Side-chain replacements in a minibinder against RelE

The target was the bacterial addiction module toxin RelE.

Target sequence: MNVIKKKKLDGYATQHTDAAEQLTSWRKLFEKSDFSDIHAIRAALPTADFADPYTVFNIKGNNYRLITIIHYRPQRVYIKEFFTHAEYDQWNRKRSKRK

Starting binder sequence: SKKERRVERLKAQVRYKVALLEHMFEDLEDLVEEYKKDPSKKSKRKVIKLAREIVEHTKELMDLKRQLKEAIKAAQ

In silico complex, binder last:
């Protein structure tokens, strides 16, 4: 899949150096893979979650969340946000109130 | 009900396509800047391809919004 704006991941790695290796591993996995849907992603990454309309990945166990949106047909992954666990919980609660 | 479940499914599809469209436009802006810095057949093809996909995506979104409006009316 094509990871759009992958330079965002470099910024996240600079801000959170303990996550840098796993962010690189995540990017390489997606660049070499042709996932057709969320089920294919969960087969490779069982902890991947869906927070409509986003696909969310655990980075460095439960410490971080990488927020993406995936366009399966053209095989594109857009990088939206990178949160600590606490930041993600807050962001997700705010999203639920708006719905 | 089946009618209410259809409304919720269409709402989810609209949310997804709107979020994609936002990111596709941001990507197009970057691809246009890349082309301006380094005009090549490859960078031009990237711009044209994404622009056509944005047009197709927008047409699909407009049709989904029309289906949603009809589904809401039918569920009333």

All structures and binding effects described here were predicted by computation, and none was measured in a laboratory.

The first trial made the replacements D27H/K69R. Asp27, in the binder's first helix, lay against the target's Ile4 and Tyr78, while Lys69, in the second helix, had no lasting contact. Predicted affinity increased, and the variant became the parent, the best design so far and the base for further replacements. His27 touched the same residues and Arg69 stayed clear of the target. A neutral ring may suit this greasy patch better than a carboxylate, but neither replacement was tested alone.

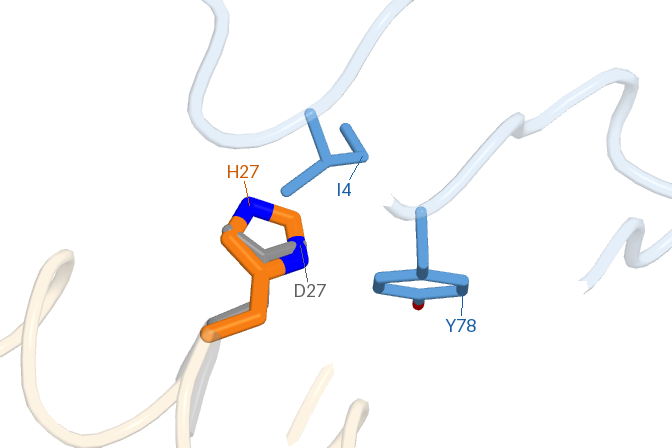
D27H beside the target's Ile4 and Tyr78, with the old side chain in gray, the new one in orange and target residues in blue. Only one of the repeated predictions is pictured each time, with dashes for its possible hydrogen bonds; the description keeps to bonds found in a majority of the models.

The next trial combined R15M/E53P. In the parent, Arg15 of the first helix formed a salt bridge with the target's Asp52, and Glu53 of the second formed one with the target's Arg76. Predicted affinity fell sharply, and the complex could not be modelled reliably. Both charges were gone, and proline tends to disrupt a helix, so either replacement could have been responsible.

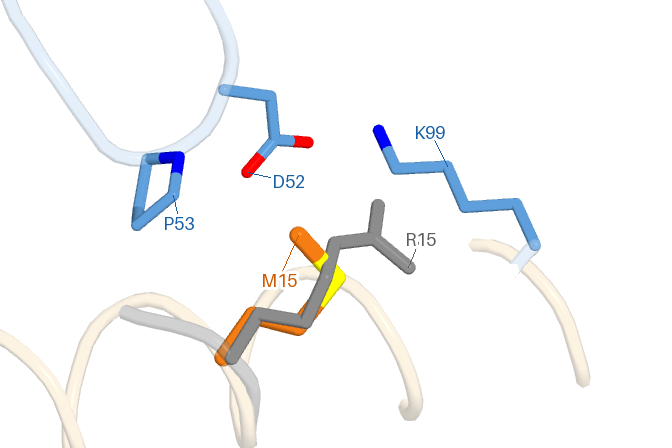
R15M placed on the parent's pose, with the target's Asp52, Pro53 and Lys99.

K3D reversed a charge near the start of the first helix, where Lys3 made no persistent contact with RelE. Predicted affinity was essentially unchanged, and the parent was kept. Asp3 was equally uninvolved, which probably explains why its charge mattered so little.

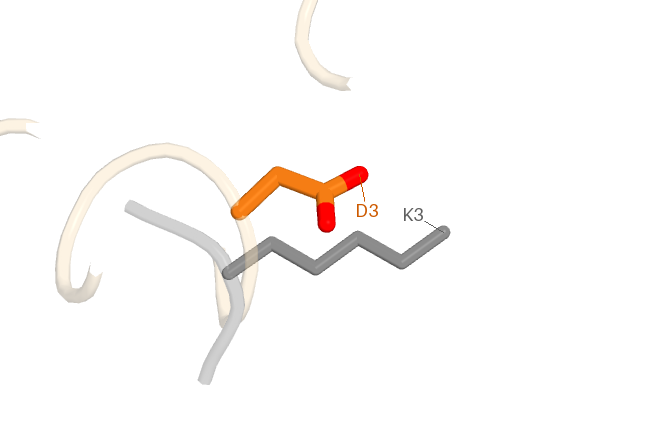
K3D, with no target residue near enough to be drawn.

A19L enlarged a first-helix alanine that rested on the target's Pro53 and Tyr54. The result was a large decrease in predicted affinity. No dependable binding mode emerged, suggesting that the space filled by a methyl group could not take a branched side chain.

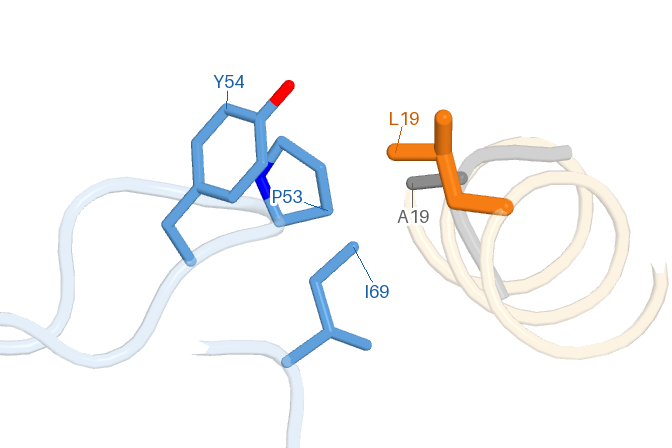
A19L with the target's Pro53, Tyr54 and Ile69.

D30E lengthened the first-helix aspartate that formed a salt bridge with Lys5, in a target loop. Predicted affinity decreased. Glu30 still touched Lys5, but the salt bridge was gone. The extra methylene probably carried the carboxylate out of position, so keeping the charge was not enough.

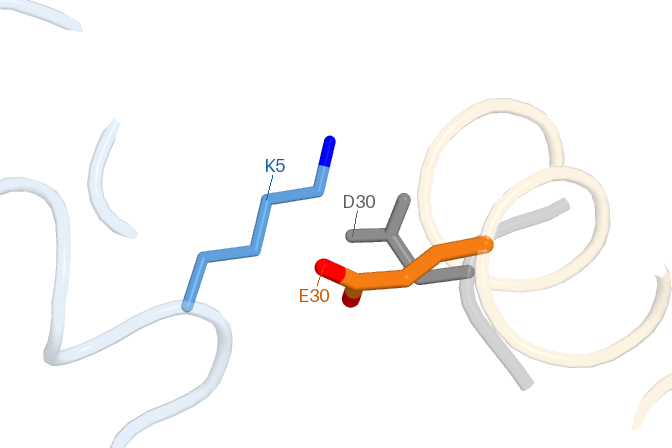
D30E beside the target's Lys5.

In L20F/E53D, the replaced residues were Leu20, which nestled against the target's His71 and Tyr78 from the first helix, and Glu53, the partner of the target's Arg76. Predicted affinity dropped steeply, with no trustworthy model of the complex. Phenylalanine may have crowded the site, or aspartate may have been too short to reach the arginine. The trial could not separate these possibilities.

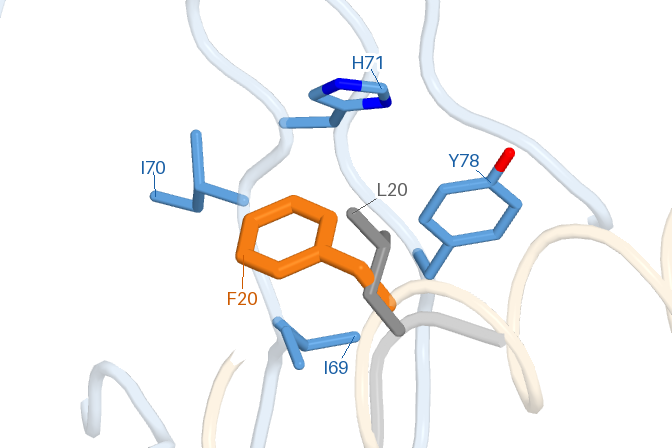
L20F placed on the parent's pose, with the target's Ile69, Ile70, His71 and Tyr78.

L50G/E53P altered the second helix, where Leu50 only grazed the target's Arg76 and Glu53 paired with its charge. This caused a large decrease in predicted affinity and left the binder's placement uncertain. Glycine and proline both favor helices poorly, so a damaged helix may have compounded the missing salt bridge.

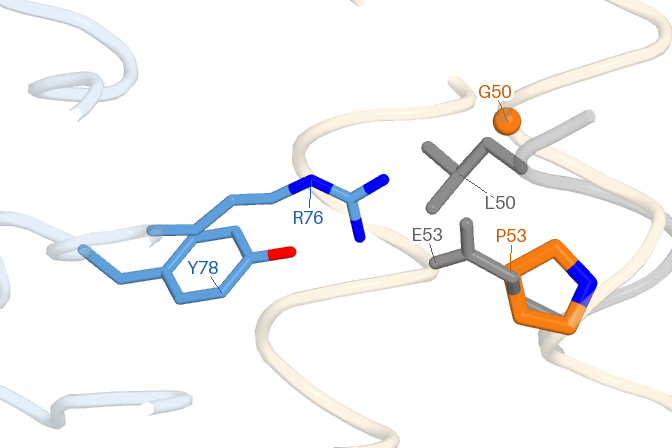
L50G/E53P placed on the parent's pose, with the target's Arg76 and Tyr78.

L50F put an aromatic ring in place of the same leucine at the fringe of the target's Arg76. Predicted affinity increased, and this variant became the parent. Phe50 packed against Arg76, plausibly because its broad face could cover a side chain that leucine had hardly reached. Elsewhere, the binder's Lys49 no longer sat near the like charge of Arg76, which may have helped, although His27 lost its contact with the target's Tyr78.

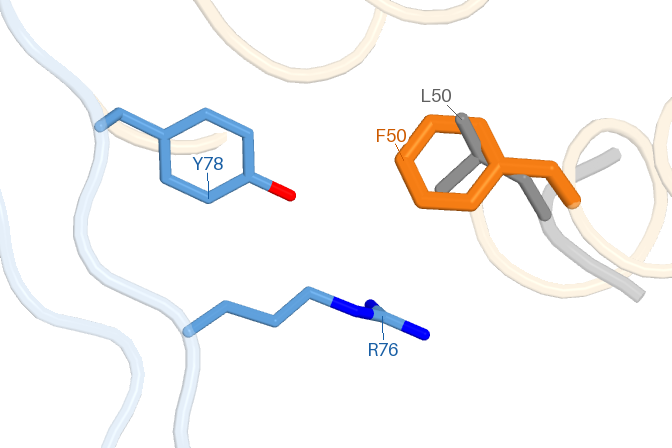
L50F with the target's Arg76 and Tyr78.

F50H then exchanged the ring lying on the target's Arg76 for an imidazole. A large decrease in predicted affinity followed, so Phe50 stayed. His50 merely brushed Arg76 and Tyr78. The position seemed to need a large nonpolar face, which the smaller, more polar ring did not supply.

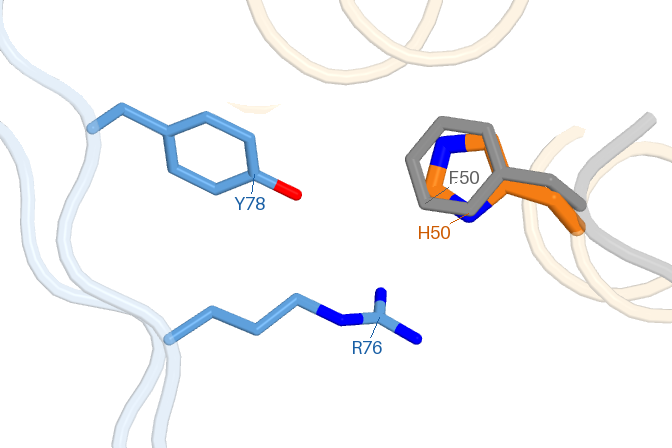
F50H with the target's Arg76 and Tyr78.

A19W returned to the binder's Ala19, which in this parent lay on the target's Tyr54. Predicted affinity decreased greatly, and no convincing complex was found. Together with the leucine result, this suggested that the first helix approached the target too closely here to admit a bulky residue.

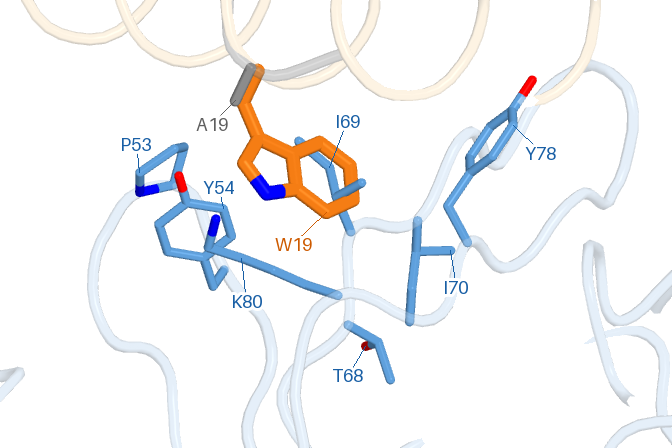
A19W placed on the parent's pose, with target residues including Pro53, Tyr54, Ile69 and Tyr78.

Y16F removed the hydroxyl from a first-helix tyrosine that packed against the target's Pro53, Ile69 and Ile70 and hydrogen-bonded to the Ile70 backbone. Predicted affinity held about level, and the parent kept its tyrosine. Phe16 touched Pro53, Ile70 and His71 without the hydrogen bond, while the binder's Ala19 and His57 lost their contacts with the target's Tyr54 and His71, respectively. The ring apparently mattered more than its hydroxyl.

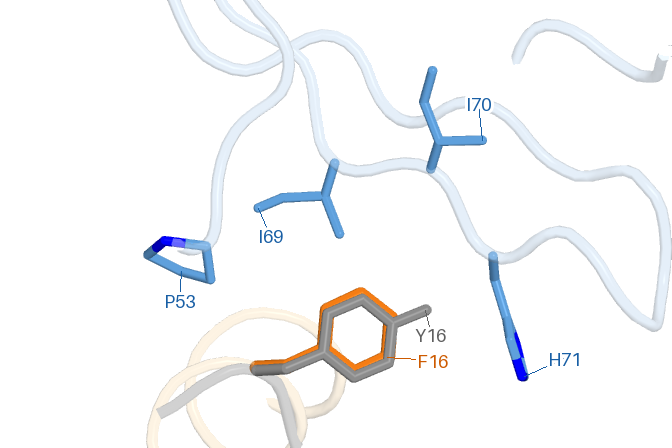
Y16F with the target's Pro53, Ile69, Ile70 and His71.

E26I substituted a hydrophobic residue for the first-helix glutamate that formed a salt bridge with the target's Lys5. Predicted affinity fell a long way, and the binder had no well-defined position. Isoleucine offers nothing to a lysine's charge, so losing that pairing was the likely cause.

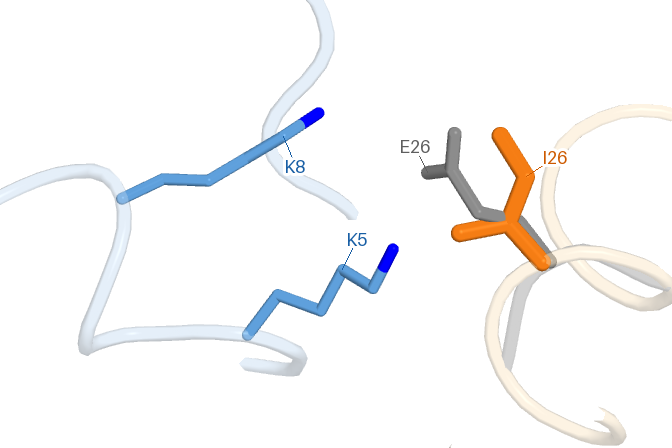
E26I placed on the parent's pose, with the target's Lys5 and Lys8.

R15K/H27V changed the binder's Arg15, the salt-bridge partner of the target's Asp52, and His27, which rested on the target's Ile4. Predicted affinity went down. Lys15 traded the salt bridge for a hydrogen bond to the Asp52 backbone, touched Pro53 and came near the like charge of the target's Arg95. Val27 contacted Tyr78 instead of Ile4, and other contacts came and went on both helices. The poorer charge pairing was a plausible cause, though the valine may have shared the blame.

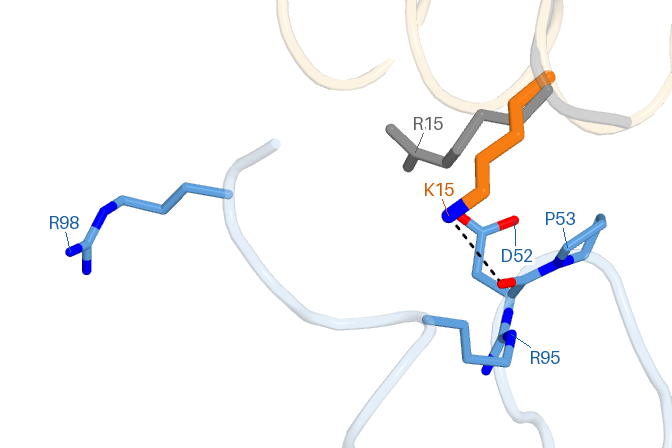
R15K with the target's Asp52, Pro53, Arg95 and Arg98.

L20V/M24I placed beta-branched residues in the first helix, where Leu20 packed against the target's His71 and Tyr78 and Met24 lightly touched its Arg76 and Tyr78. There was a large decrease in predicted affinity. Val20 reached His71 but no longer Tyr78, and Ile24 only skimmed Tyr78. Packing shifted around the binder's Tyr16 and Ala19, and its Lys49 again approached the target's Arg76. Shorter reach or weaker helix preference could explain the loss, with neither replacement singled out.

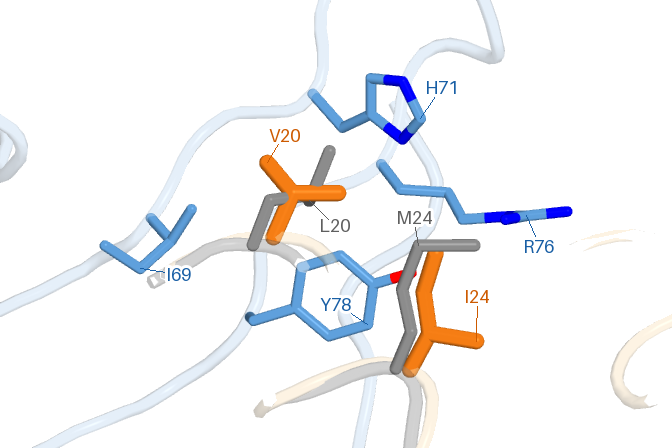
L20V/M24I with the target's Ile69, His71, Arg76 and Tyr78.

E26R reversed the charge of the binder glutamate paired with the target's Lys5. Predicted affinity decreased sharply, and the complex could not be placed with confidence. Arginine would be expected to repel the lysine, but since neutral isoleucine had also fared badly, the missing negative charge was the simplest shared explanation.

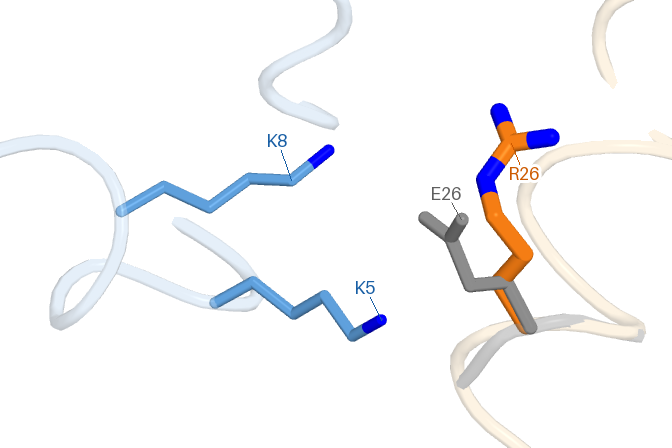
E26R placed on the parent's pose, with the target's Lys5 and Lys8.

H57E introduced an acid in the second helix, where His57 lay against the target's His71. Predicted affinity rose, and the replacement was kept. Glu57 preserved that packing, hydrogen-bonded to His71 and formed a salt bridge with Arg73 in the adjoining target loop. The binder's Glu60 also paired with Arg73, and its Met24 settled against His71 and Tyr78. Glutamate probably suited the site because it could serve both the histidine and the arginine.

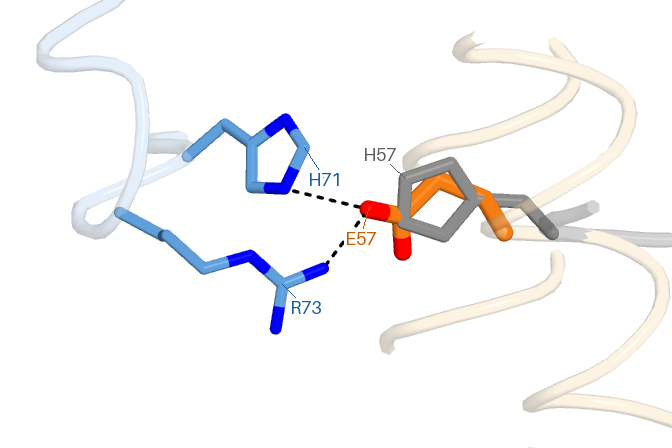
H57E with the target's His71 and Arg73.

The best design overall carried D27H/K69R/L50F/H57E. Its predicted affinity was much higher than that of the starting binder, and its interface was modelled with confidence.

Final binder sequence: SKKERRVERLKAQVRYKVALLEHMFEHLEDLVEEYKKDPSKKSKRKVIKFAREIVEETKELMDLKRQLREAIKAAQ

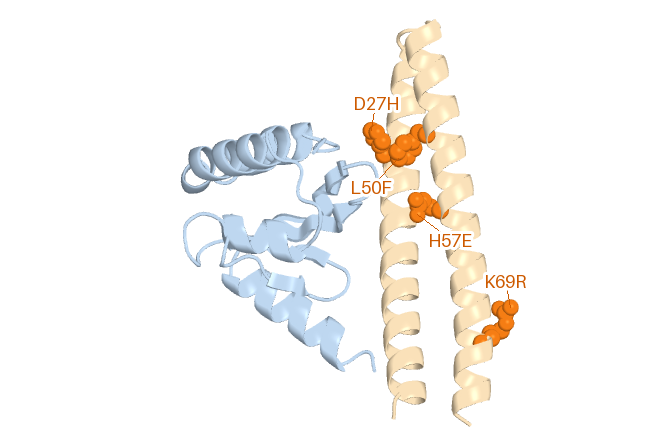
The whole final complex, with the target in pale blue, the binder in pale orange and side chains that differ from the start as orange spheres.

The predictions favored a binder whose first helix fitted closely over the target's strands, around Tyr54, Ile69, Ile70, His71 and Tyr78. They supported an aromatic ring at binder position 16, with its hydroxyl optional, and a small residue at 19. Leu20 and Met24 packed on the target's His71 and Tyr78 and appeared best left alone, although they were changed only in combinations. The binder's His23, never varied, also lay on these strands, and its His27 covered the target's Ile4.

Around this core, the predictions favored well-placed complementary charges: binder Glu26 and Asp30 for the target's Lys5, and Glu57 for its His71 and Arg73, joined by Glu60. The target's Arg76 was best served by a large nonpolar ring at binder position 50. The salt bridges from binder Arg15 to Asp52 and from Glu53 to Arg76 also looked worth keeping, on evidence from paired replacements only. The changes to avoid were bulk at position 19, loss of the acid at 26, a longer acid at 30, a small polar ring at 50 and, probably, proline or glycine within the second helix.